The target is the integrase zinc-binding domain-containing protein from Psathyrellaceae.

Target sequence: MMDKFLGPNTHEASAHNHFVENWYNWHTDHPHLDEALLSGCASYRAFQRYLSGDDIYLLPRNKFELESILRRYAHDAIHNAISQSRSPLQTGGYRRICHHAEQSIRDVLATDNNTQILLGLHRRNTTSTKASSPRKPSSTDRSIATT

Starting antibody Fv, numbered sequentially along each chain: VH: EVQLVQSGPELKKPGASVKVSCKASGYTFTDYAMNWVRQAPGQGLEWMGWINTKTGEPTYADDFKGRFVFSLDTSVSTAYLQISSLKAEDTAVYYCERLGKNSNWGQGTLVTVSS VL: DIQVTQSPSSLSASVGDRVTITCITSTDADFFLNWYQQKPGKVPKLLISGGTLLKPGVPSRFSGSGSGTDFTLTISSLQPEDVATYYCLQPGKDSGTFGQGTKVEIK

Co-folded model of the target and the binder:
């Protein structure tokens, strides 16, 4: 559950809700996209996507592979938000947003036994006949759609 | 309380023009974009575009580039939709919408174009 | 150009049934897909922001799910007051797009 990793009192949860509720209003008076809100939102979305398990192609075997999946998910969220944003990024902003989102991910993984919980989360599902199966990975199915 | 109050129904002949108003209250007008949505009788919702209420810069969906013009009067917190060279197929309900934590819609303005 | 395909176009179900409406987008809509309800003769009402965030005052039998380009609105136990047309919206900086709508009726 998201509350275990990024509860409602975290910056990331607040940033996520603010971002999705106020998209058209973001920086109406501001020349640039808000970097802290986007980075927090991207981290939140990364964990939300991982917890769903819907498009994990190969389950992570260790913290490095887990962090790599979460980083890719955060980058996807950042790229999507930038492509839809009506405000440009400030110079150097893309790298700063990515860095802060990745730091948020590392901080969550370093908290309590979160890494252990997340590494084990979908492995119990694999004994139930679903994980890693090419039959159901939603992201892979869409990305494989041919031209 | 956020409110969007639109101007009343319009009956027009082909070739005429119409200007629909959407007066906002209960929030800082220039902090939120204003969306415009069309619904022809018995049809679905069509997103027409939006206007940045701070800069006045409009963005139009492809089907609404040309005869449709968004504008503002920020001194009275009002957005406008002007449709020129009206055609029968412009007959529809036109909504303004402010998207945010809660979506707020105007009550709709019926524009009827008939000879 | 953004395309949003909503299915089914209409459905009839009994009170208490689980109802599922799907929305498939041509581009990644993860942050920006909204679900609206329009009851006959009324203005549309936002139910869900960002694919999953239930708006205040919306009954808990409504839920949103999905990611990327596949999104689902679920009514866990259909009620008579849920008779409406449901729309998804992918708003975009240059071109927002509504799905064509799903008319839900009670059988």
């Amino acid at each position: 559950m998201m509350d275990k990793f990024l509860g409602p009192n975290t910056h990331e949860a607040s940033a996520h809700n603010h971002f999705v509720e106020n998209w058209y209003n973001w920086h109406t008076d501001h020349p640039h996209l808000d970097e802290a809100l986007l980075s927090g939102c991207a981290s939140y979305r990364a964990f939300q996507r991982y917890l769903s398990g819907d498009d994990i192609y190969l389950l992570p075997r260790n913290k490095f592979e887990l962090e790599s999946i979460l980083r890719r998910y955060a980058h996807d969220a950042i790229h999507n938000a930038i492509s839809q944003s009506r405000s440009p990024l400030q110079t150097g902003g893309y790298r700063r947003i990515c860095h802060h989102a990745e730091q948020s991910i590392r901080d969550v993984l370093a908290t309590d036994n979160n890494t252990q919980i997340l590494l084990g989360l979908h492995r119990r599902n694999t004994t139930s006949t679903k994980a890693s199966s090419p039959r159901k990975p939603s992201s892979t199915d869409r990305s494989i759609a041919t031209t | 309380e956020v409110q969007l109050v639109q101007s009343g129904p319009e009956l027009k002949k082909p070739g005429a023009s119409v200007k629909v108003s959407c007066k906002a209250s209960g929030y800082t007008f220039t902090d939120y974009a204003m969306n415009w949505v069309r619904q022809a009788p018995g049809q679905g919702l069509e997103w027409m575009g939006w206007i940045n209420t701070k800069t006045g810069e409009p963005t139009y969906a492809d089907d609404f580039k040309g005869r449709f013009v968004f504008s503002l009067d920020t001194s009275v917190s009002t957005a406008y939709l002007q449709i020129s060279s009206l055609k029968a197929e412009d007959t529809a309900v036109y909504y303004c919408e402010r998207l945010g934590k809660n979506s707020n819609w105007g009550q709709g303005t019926l524009v009827t174009v008939s000879s | 150009d953004i395309q949003v395909t909503q299915s089914p176009s209409s459905l009839s179900a009994s009170v208490g049934d689980r109802v599922t409406i799907t929305c498939i987008t041509s581009t990644d809509a993860d942050f920006f897909l909204n679900w609206y309800q329009q009851k006959p003769g009324k203005v549309p009402k936002l139910l869900i922001s960002g694919g999953t965030l239930l708006k205040p005052g919306v009954p808990s039998r409504f839920s949103g799910s999905g990611s990327g380009t596949d999104f689902t609105l679920t009514i866990s136990s259909l009620q008579p007051e849920d008779v409406a047309t449901y729309y998804c919206l992918q708003p975009g900086k240059d071109s927002g797009t509504f799905g064509q709508g799903t008319k839900v009726e009670i059988k």

Nothing here was measured: every structure and every effect on binding is a computed prediction.

## Candidate 1: light-chain G92Y

One would have expected the light-chain G92Y variant to bind more weakly than its parent, the starting design. In CDR-L3, G92 had only grazed target Y24, Q84 and R86, and with tyrosine there the complex could not be modelled reliably. The loop may have needed glycine's small size or backbone freedom. The swap was dropped.

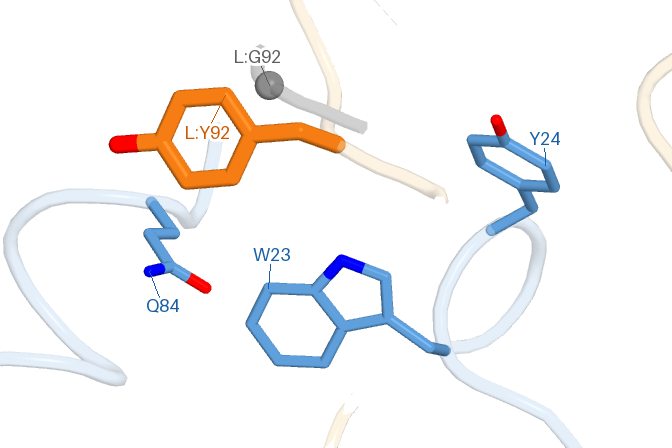
Light-chain G92Y near target W23, Y24 and Q84, with the old side chain gray, the new one orange and target residues blue. Here and below, any dashes link polar atoms that lie close in one sampled model; the text follows the consensus of the predictions, so the two can differ.

## Candidate 2: heavy-chain W50Q + K101N, light-chain K55H

With heavy-chain W50Q + K101N and light-chain K55H, the predicted interaction was weakened. Heavy-chain W50 had rested against target R86, while target E21 had made a backbone-to-backbone hydrogen bond with heavy-chain K101 and a salt bridge with light-chain K55. Losing an aromatic face or positive charge could have mattered, but no trustworthy pose emerged to say which. The parent stayed.

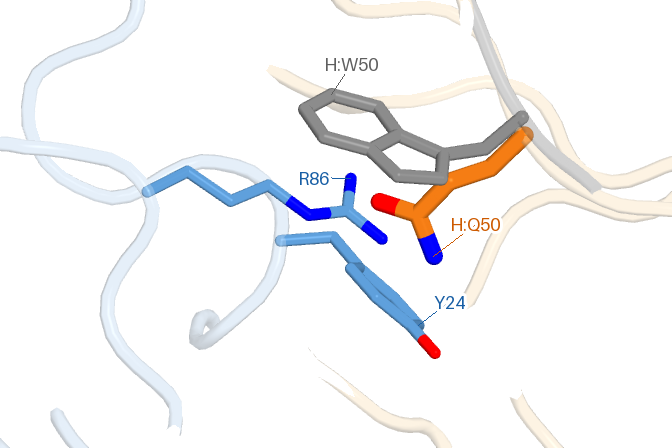
Heavy-chain W50Q near target Y24 and R86, with the variant laid onto the parent's pose.

## Candidate 3: light-chain F31Y

Next came light-chain F31Y, which diminished predicted binding. F31, in CDR-L1, had nestled among target F19, C41, R45 and A77. The tyrosine variant had no convincing placement, suggesting that this largely nonpolar pocket was particular enough to object to an added hydroxyl. Phenylalanine was kept.

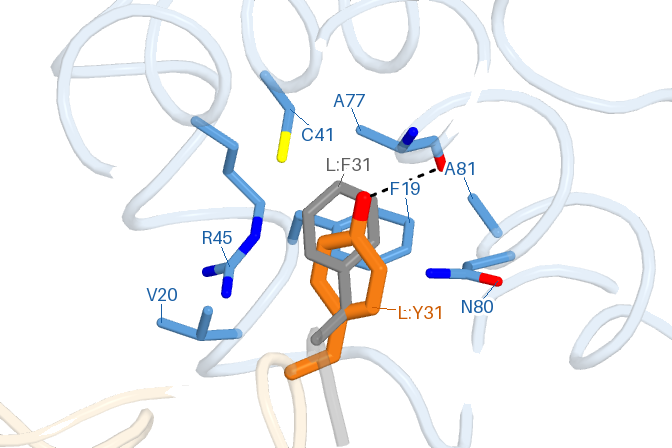
Light-chain F31Y among target F19, V20, C41, R45 and A77.

## Candidate 4: light-chain F32H + S49E + G92L

For light-chain F32H + S49E + G92L, the prediction was that binding went down. F32 had lain against target F19, W23 and A81, a greasy surface less suited to histidine. Framework S49 had just brushed target V20, and leucine added bulk at light-chain 92, where tyrosine had already fared poorly. The pose was uncertain and the causes inseparable, so all three were set aside.

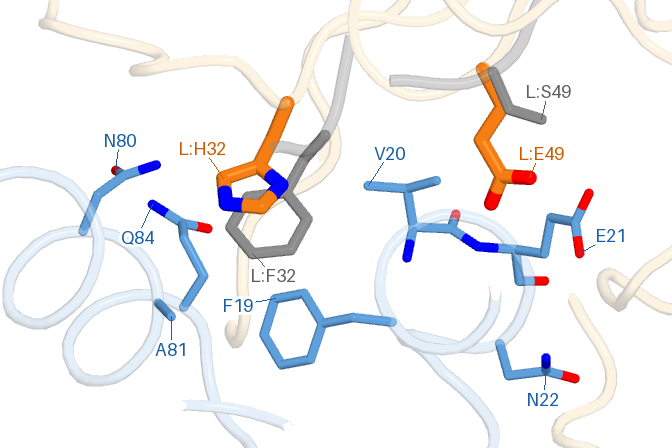
Light-chain F32H + S49E near target F19, V20, E21 and A81, with the variant laid onto the parent's pose.

## Candidate 5: heavy-chain G100F

The heavy-chain G100F variant would have been expected to hold the target less tightly than the parent. G100, in CDR-H3, had sat at the edge of contact with target E21, N22 and N25. Phenylalanine gave no dependable model, perhaps because the apparent gap beside these polar residues could not take a large side chain. Glycine stayed.

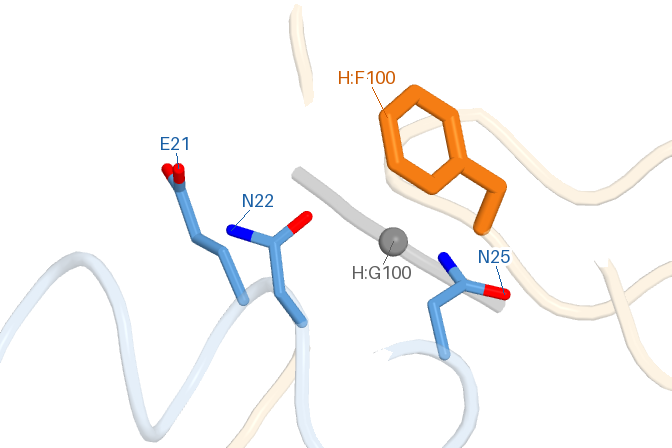
Heavy-chain G100F beside target E21, N22 and N25.

## Candidate 6: light-chain F31I

In the light-chain F31I variant, the modelled interaction was weaker, and the swap was discarded. No reliable pose replaced the one with F31 against target F19, C41, R45 and A77. Since isoleucine is also hydrophobic, the pocket seemed to want the size and shape of a phenyl ring as well.

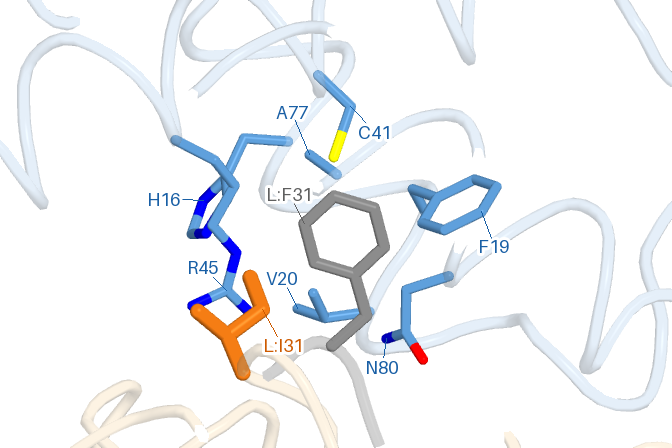
Light-chain F31I near target F19, C41, R45 and A77, with the variant laid onto the parent's pose.

## Candidate 7: light-chain F32S + S49R + K55Y

Light-chain F32S + S49R + K55Y together reduced predicted binding. They removed the ring lying on target F19, W23 and A81, put a long charged side chain near target V20, and gave up the charge paired with target E21. Any of these could have hurt, and the binder's position was too uncertain to tell. None was kept.

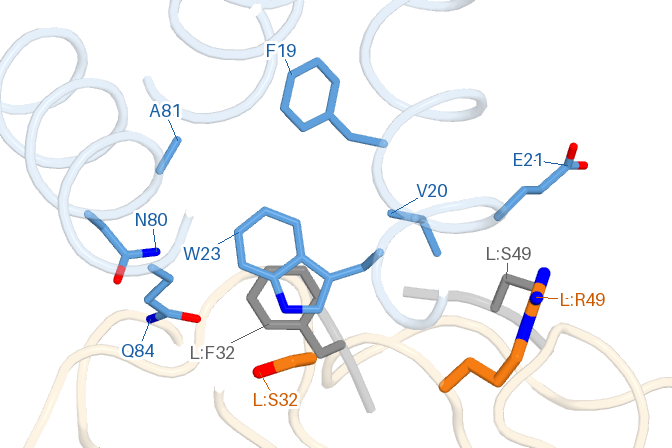
Light-chain F32S + S49R near target F19, V20, E21, W23 and A81.

## Candidate 8: heavy-chain G100L

The computed call for heavy-chain G100L was that binding fell. Like phenylalanine, leucine near target E21, N22 and N25 left the complex without a credible arrangement. Both results suggested that CDR-H3 needed little bulk here, or a conformation easiest for glycine. The parent was unchanged.

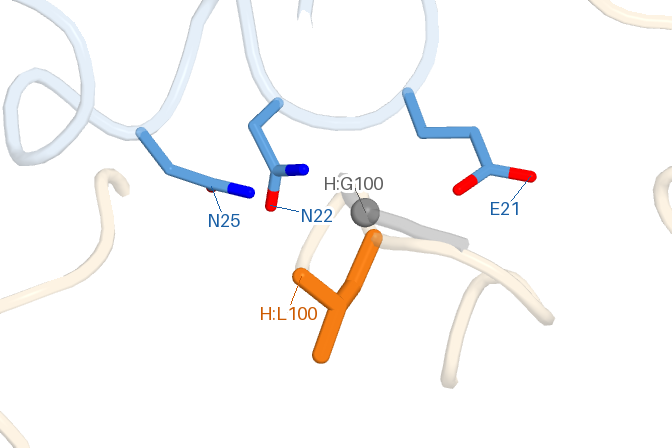
Heavy-chain G100L beside target E21, N22 and N25.

## Candidate 9: heavy-chain N52L, light-chain G50S + G92P

One would have expected heavy-chain N52L with light-chain G50S + G92P to bind less well than the parent. The original contacts were all faint: heavy-chain N52 with target T28, light-chain G50 with target V20 and R45, and light-chain G92 with target Y24, Q84 and R86. Replacing glycines may have strained the loops, but without a firm pose that remained a guess. The set was dropped.

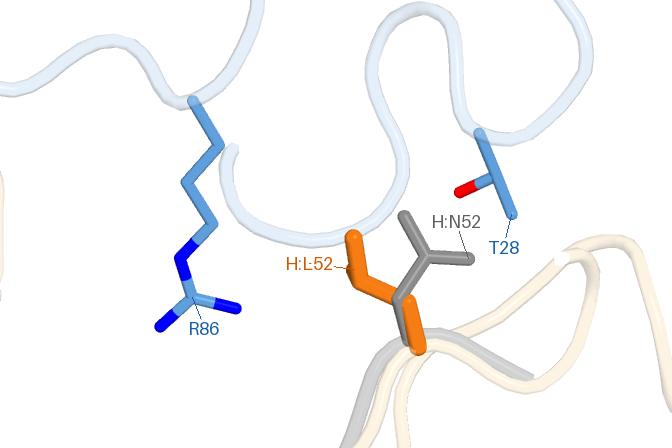
Heavy-chain N52L near target T28 and R86, with the variant laid onto the parent's pose.

## Candidate 10: heavy-chain A33L

In the heavy-chain A33L variant, the predicted interaction was strengthened. A33, in CDR-H1, had hydrogen-bonded through its backbone to target N25; leucine instead reached target Y24. Covering that aromatic ring with a nonpolar side chain apparently outweighed the lost bond. This candidate became the parent.

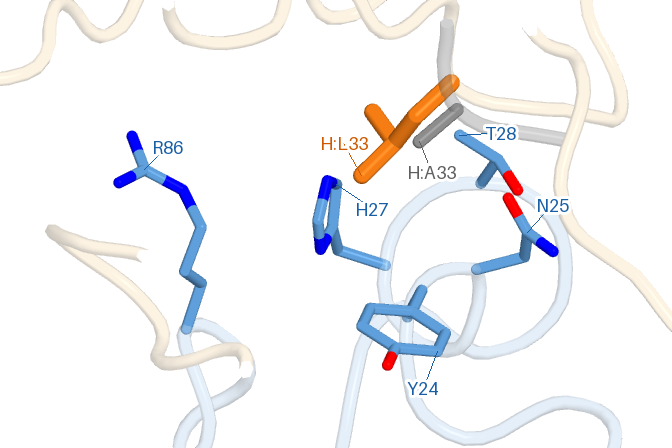
Heavy-chain A33L near target Y24, N25, H27 and T28.

## Candidate 11: heavy-chain D31N

Heavy-chain D31N left predicted binding essentially unaffected. The CDR-H1 aspartate had only skimmed target N25, whereas asparagine made a backbone hydrogen bond to target T28. Heavy-chain K54 also regained a salt bridge with target D29, and light-chain L53 met target V20. The contacts did not explain why these gains brought no benefit. The A33L parent stayed.

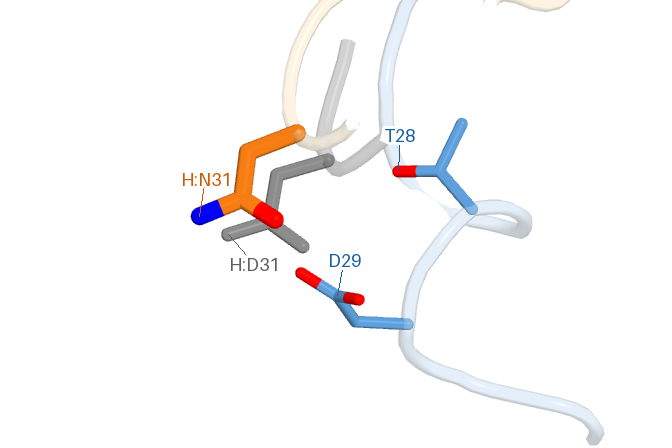
Heavy-chain D31N beside target T28 and D29.

## Candidate 12: heavy-chain L33A + N52D, light-chain P91K

For heavy-chain L33A + N52D with light-chain P91K, predicted binding went up. Back at alanine, heavy-chain 33 kept only a light touch on target Y24 and N25. In CDR-H2, N52 had lacked a steady partner, but D52 lay against target W26 and hydrogen-bonded to it.

In CDR-L3, P91 had contacted target W23 and Y24; K91 stayed on Y24 and added a backbone hydrogen bond to it, plausibly through the amide hydrogen that proline lacks. Light-chain L53 also picked up target V20. No single swap could be credited, and all three went into the new parent.

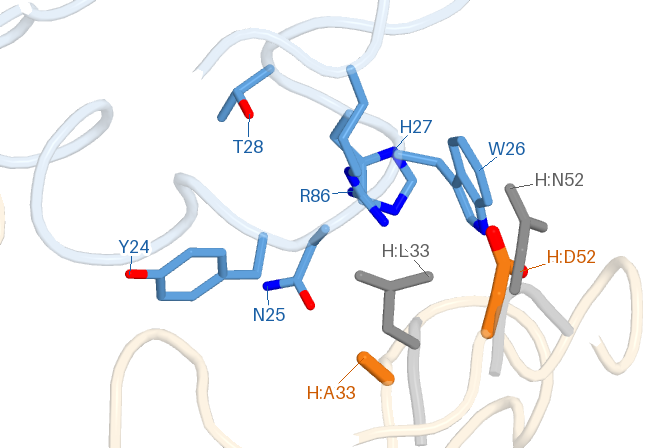
Heavy-chain L33A + N52D near target Y24, N25, W26 and H27.

## Candidate 13: light-chain F31V

Compared with that parent, the light-chain F31V variant was expected to bind more weakly. F31 had spanned target F19, C41, R45, A77 and A81, while valine reached only V20 and R45. Light-chain K93 gained a hydrogen bond to the backbone of target S83, but heavy-chain D52 stopped packing against target W26, light-chain F32 left target Q84, and light-chain T52 lost its hydrogen bond to target Q48. Valine apparently underfilled the pocket and was not kept.

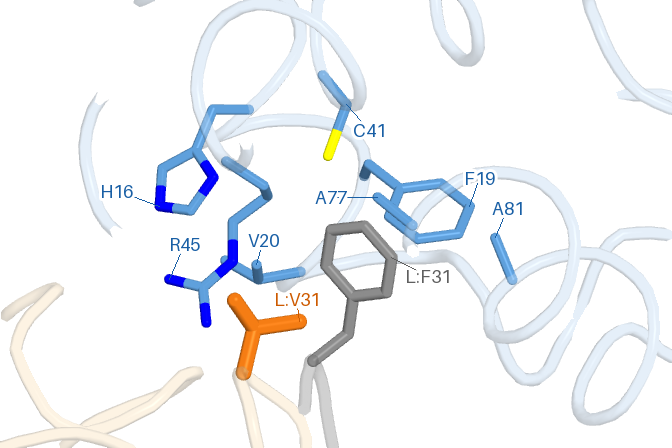
Light-chain F31V among target F19, V20, C41, R45, A77 and A81.

## Candidate 14: heavy-chain T30K, light-chain D30F + T52D

With heavy-chain T30K and light-chain D30F + T52D, the modelled interaction was weakened. Heavy-chain 30 merely traded a glancing contact with target W26 for one with T28. Light-chain F30 kept the backbone hydrogen bond to target R45 and lay against target D76, A77 and N80, but forfeited aspartate's salt bridge to R45. Light-chain D52 still hydrogen-bonded to target Q48, without threonine's packing.

The pose shifted: heavy-chain T59 gained a hydrogen bond to target R86, while heavy-chain D52 lost its packing on target W26 and light-chain K91 its bond to target Y24. The missing salt bridge was one plausible cause among several. The parent stayed.

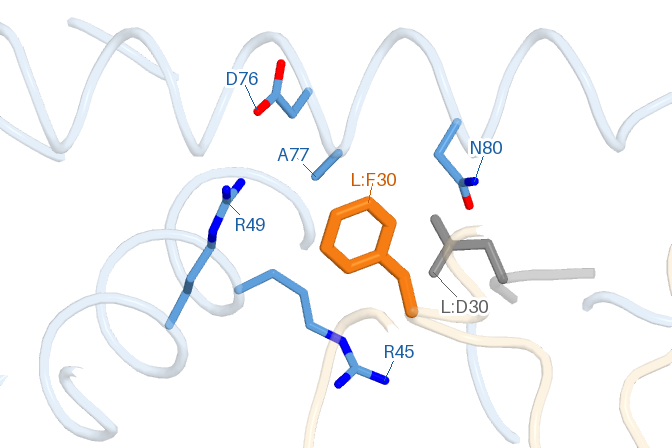
Light-chain D30F near target R45, D76, A77 and N80.

## Candidate 15: light-chain K91M

Light-chain K91M enhanced predicted binding. Methionine gave up lysine's backbone hydrogen bond to target Y24 but lay against both W23 and Y24. Its flexible, uncharged side chain probably suited that aromatic pair better.

Backbone hydrogen bonds formed from heavy-chain A33 to target N25 and from heavy-chain G100 to target Y24, and light-chain K93 bonded to the backbone of target S83. Heavy-chain Y32 and D52 lost their packing on target N25 and W26, respectively. This candidate became the parent.

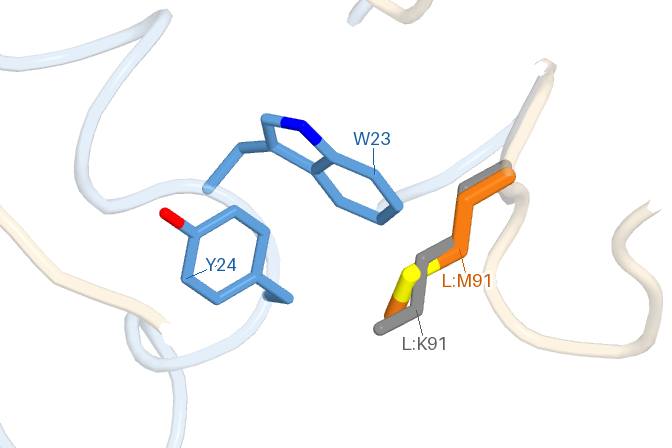
Light-chain K91M beside target W23 and Y24.

## Candidate 16: heavy-chain D52N, light-chain K55R + M91P

For heavy-chain D52N with light-chain K55R + M91P, predicted binding was sharply down. Heavy-chain D52 had hydrogen-bonded to target H27; asparagine leaned on H27 and bonded to its backbone. Light-chain R55 preserved the salt bridge to target E21 and added packing, while light-chain P91 kept target Y24 but lost W23.

Heavy-chain Y32 returned to target N25, but heavy-chain G100 lost its bond to target Y24 and light-chain D30 let go of target N80. Two of the swaps restored starting residues, so arginine could not be singled out for blame. None was carried forward.

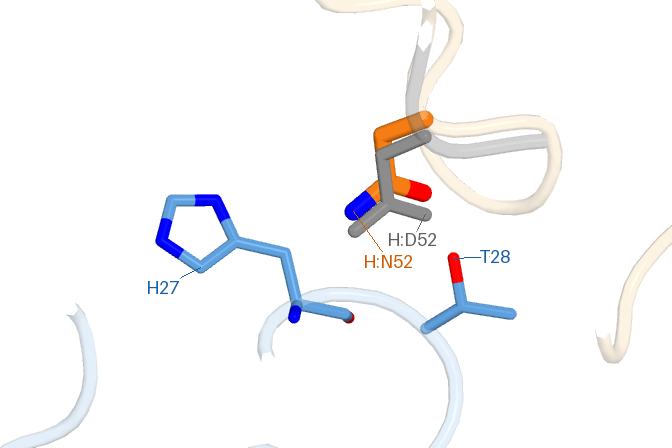
Heavy-chain D52N beside target H27 and T28, with the parent laid onto the variant's pose.

## What the target wanted

The best design was candidate 15, which had a confidently modelled interface and was predicted to bind far better than the start. Its only net changes were heavy-chain N52D and light-chain P91M.

Final sequence: VH: EVQLVQSGPELKKPGASVKVSCKASGYTFTDYAMNWVRQAPGQGLEWMGWIDTKTGEPTYADDFKGRFVFSLDTSVSTAYLQISSLKAEDTAVYYCERLGKNSNWGQGTLVTVSS VL: DIQVTQSPSSLSASVGDRVTITCITSTDADFFLNWYQQKPGKVPKLLISGGTLLKPGVPSRFSGSGSGTDFTLTISSLQPEDVATYYCLQMGKDSGTFGQGTKVEIK

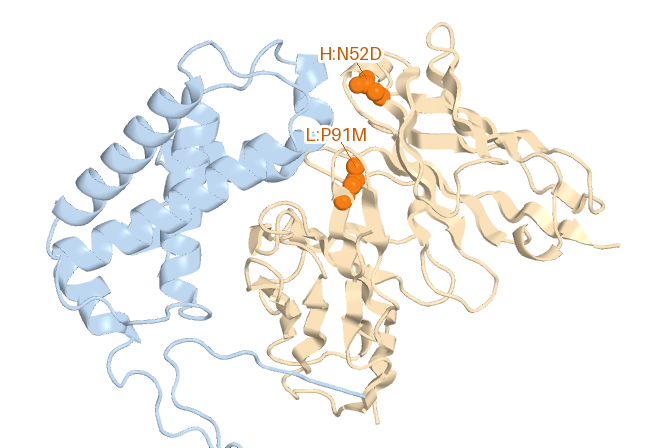
The final complex, with the target pale blue, the binder pale orange and side chains that differ from the start as orange spheres.

The predictions favored a nonpolar core: light-chain F31 in the pocket formed by target F19, V20, C41, R45, A77 and A81, light-chain F32 against target F19 and W23, and light-chain M91 and heavy-chain L99 on target Y24. Methionine, which also reached W23, beat lysine directly. Leucine at heavy-chain 33 helped the starting design, but the best one used alanine.

Around that core, the favored model paired charges: light-chain D30 with target R45, light-chain K55 with target E21, and heavy-chain E57 and light-chain D94 with target R86, which also rested on heavy-chain W50. Heavy-chain D52 and light-chain T52 hydrogen-bonded to target H27 and Q48, respectively. None of these binder positions was tested alone.

The predictions argued most clearly against tyrosine, isoleucine or valine at light-chain 31, and against bulky replacements for heavy-chain G100 or light-chain G92. Those glycines made little contact at the start, yet enlarging them lowered predicted binding every time.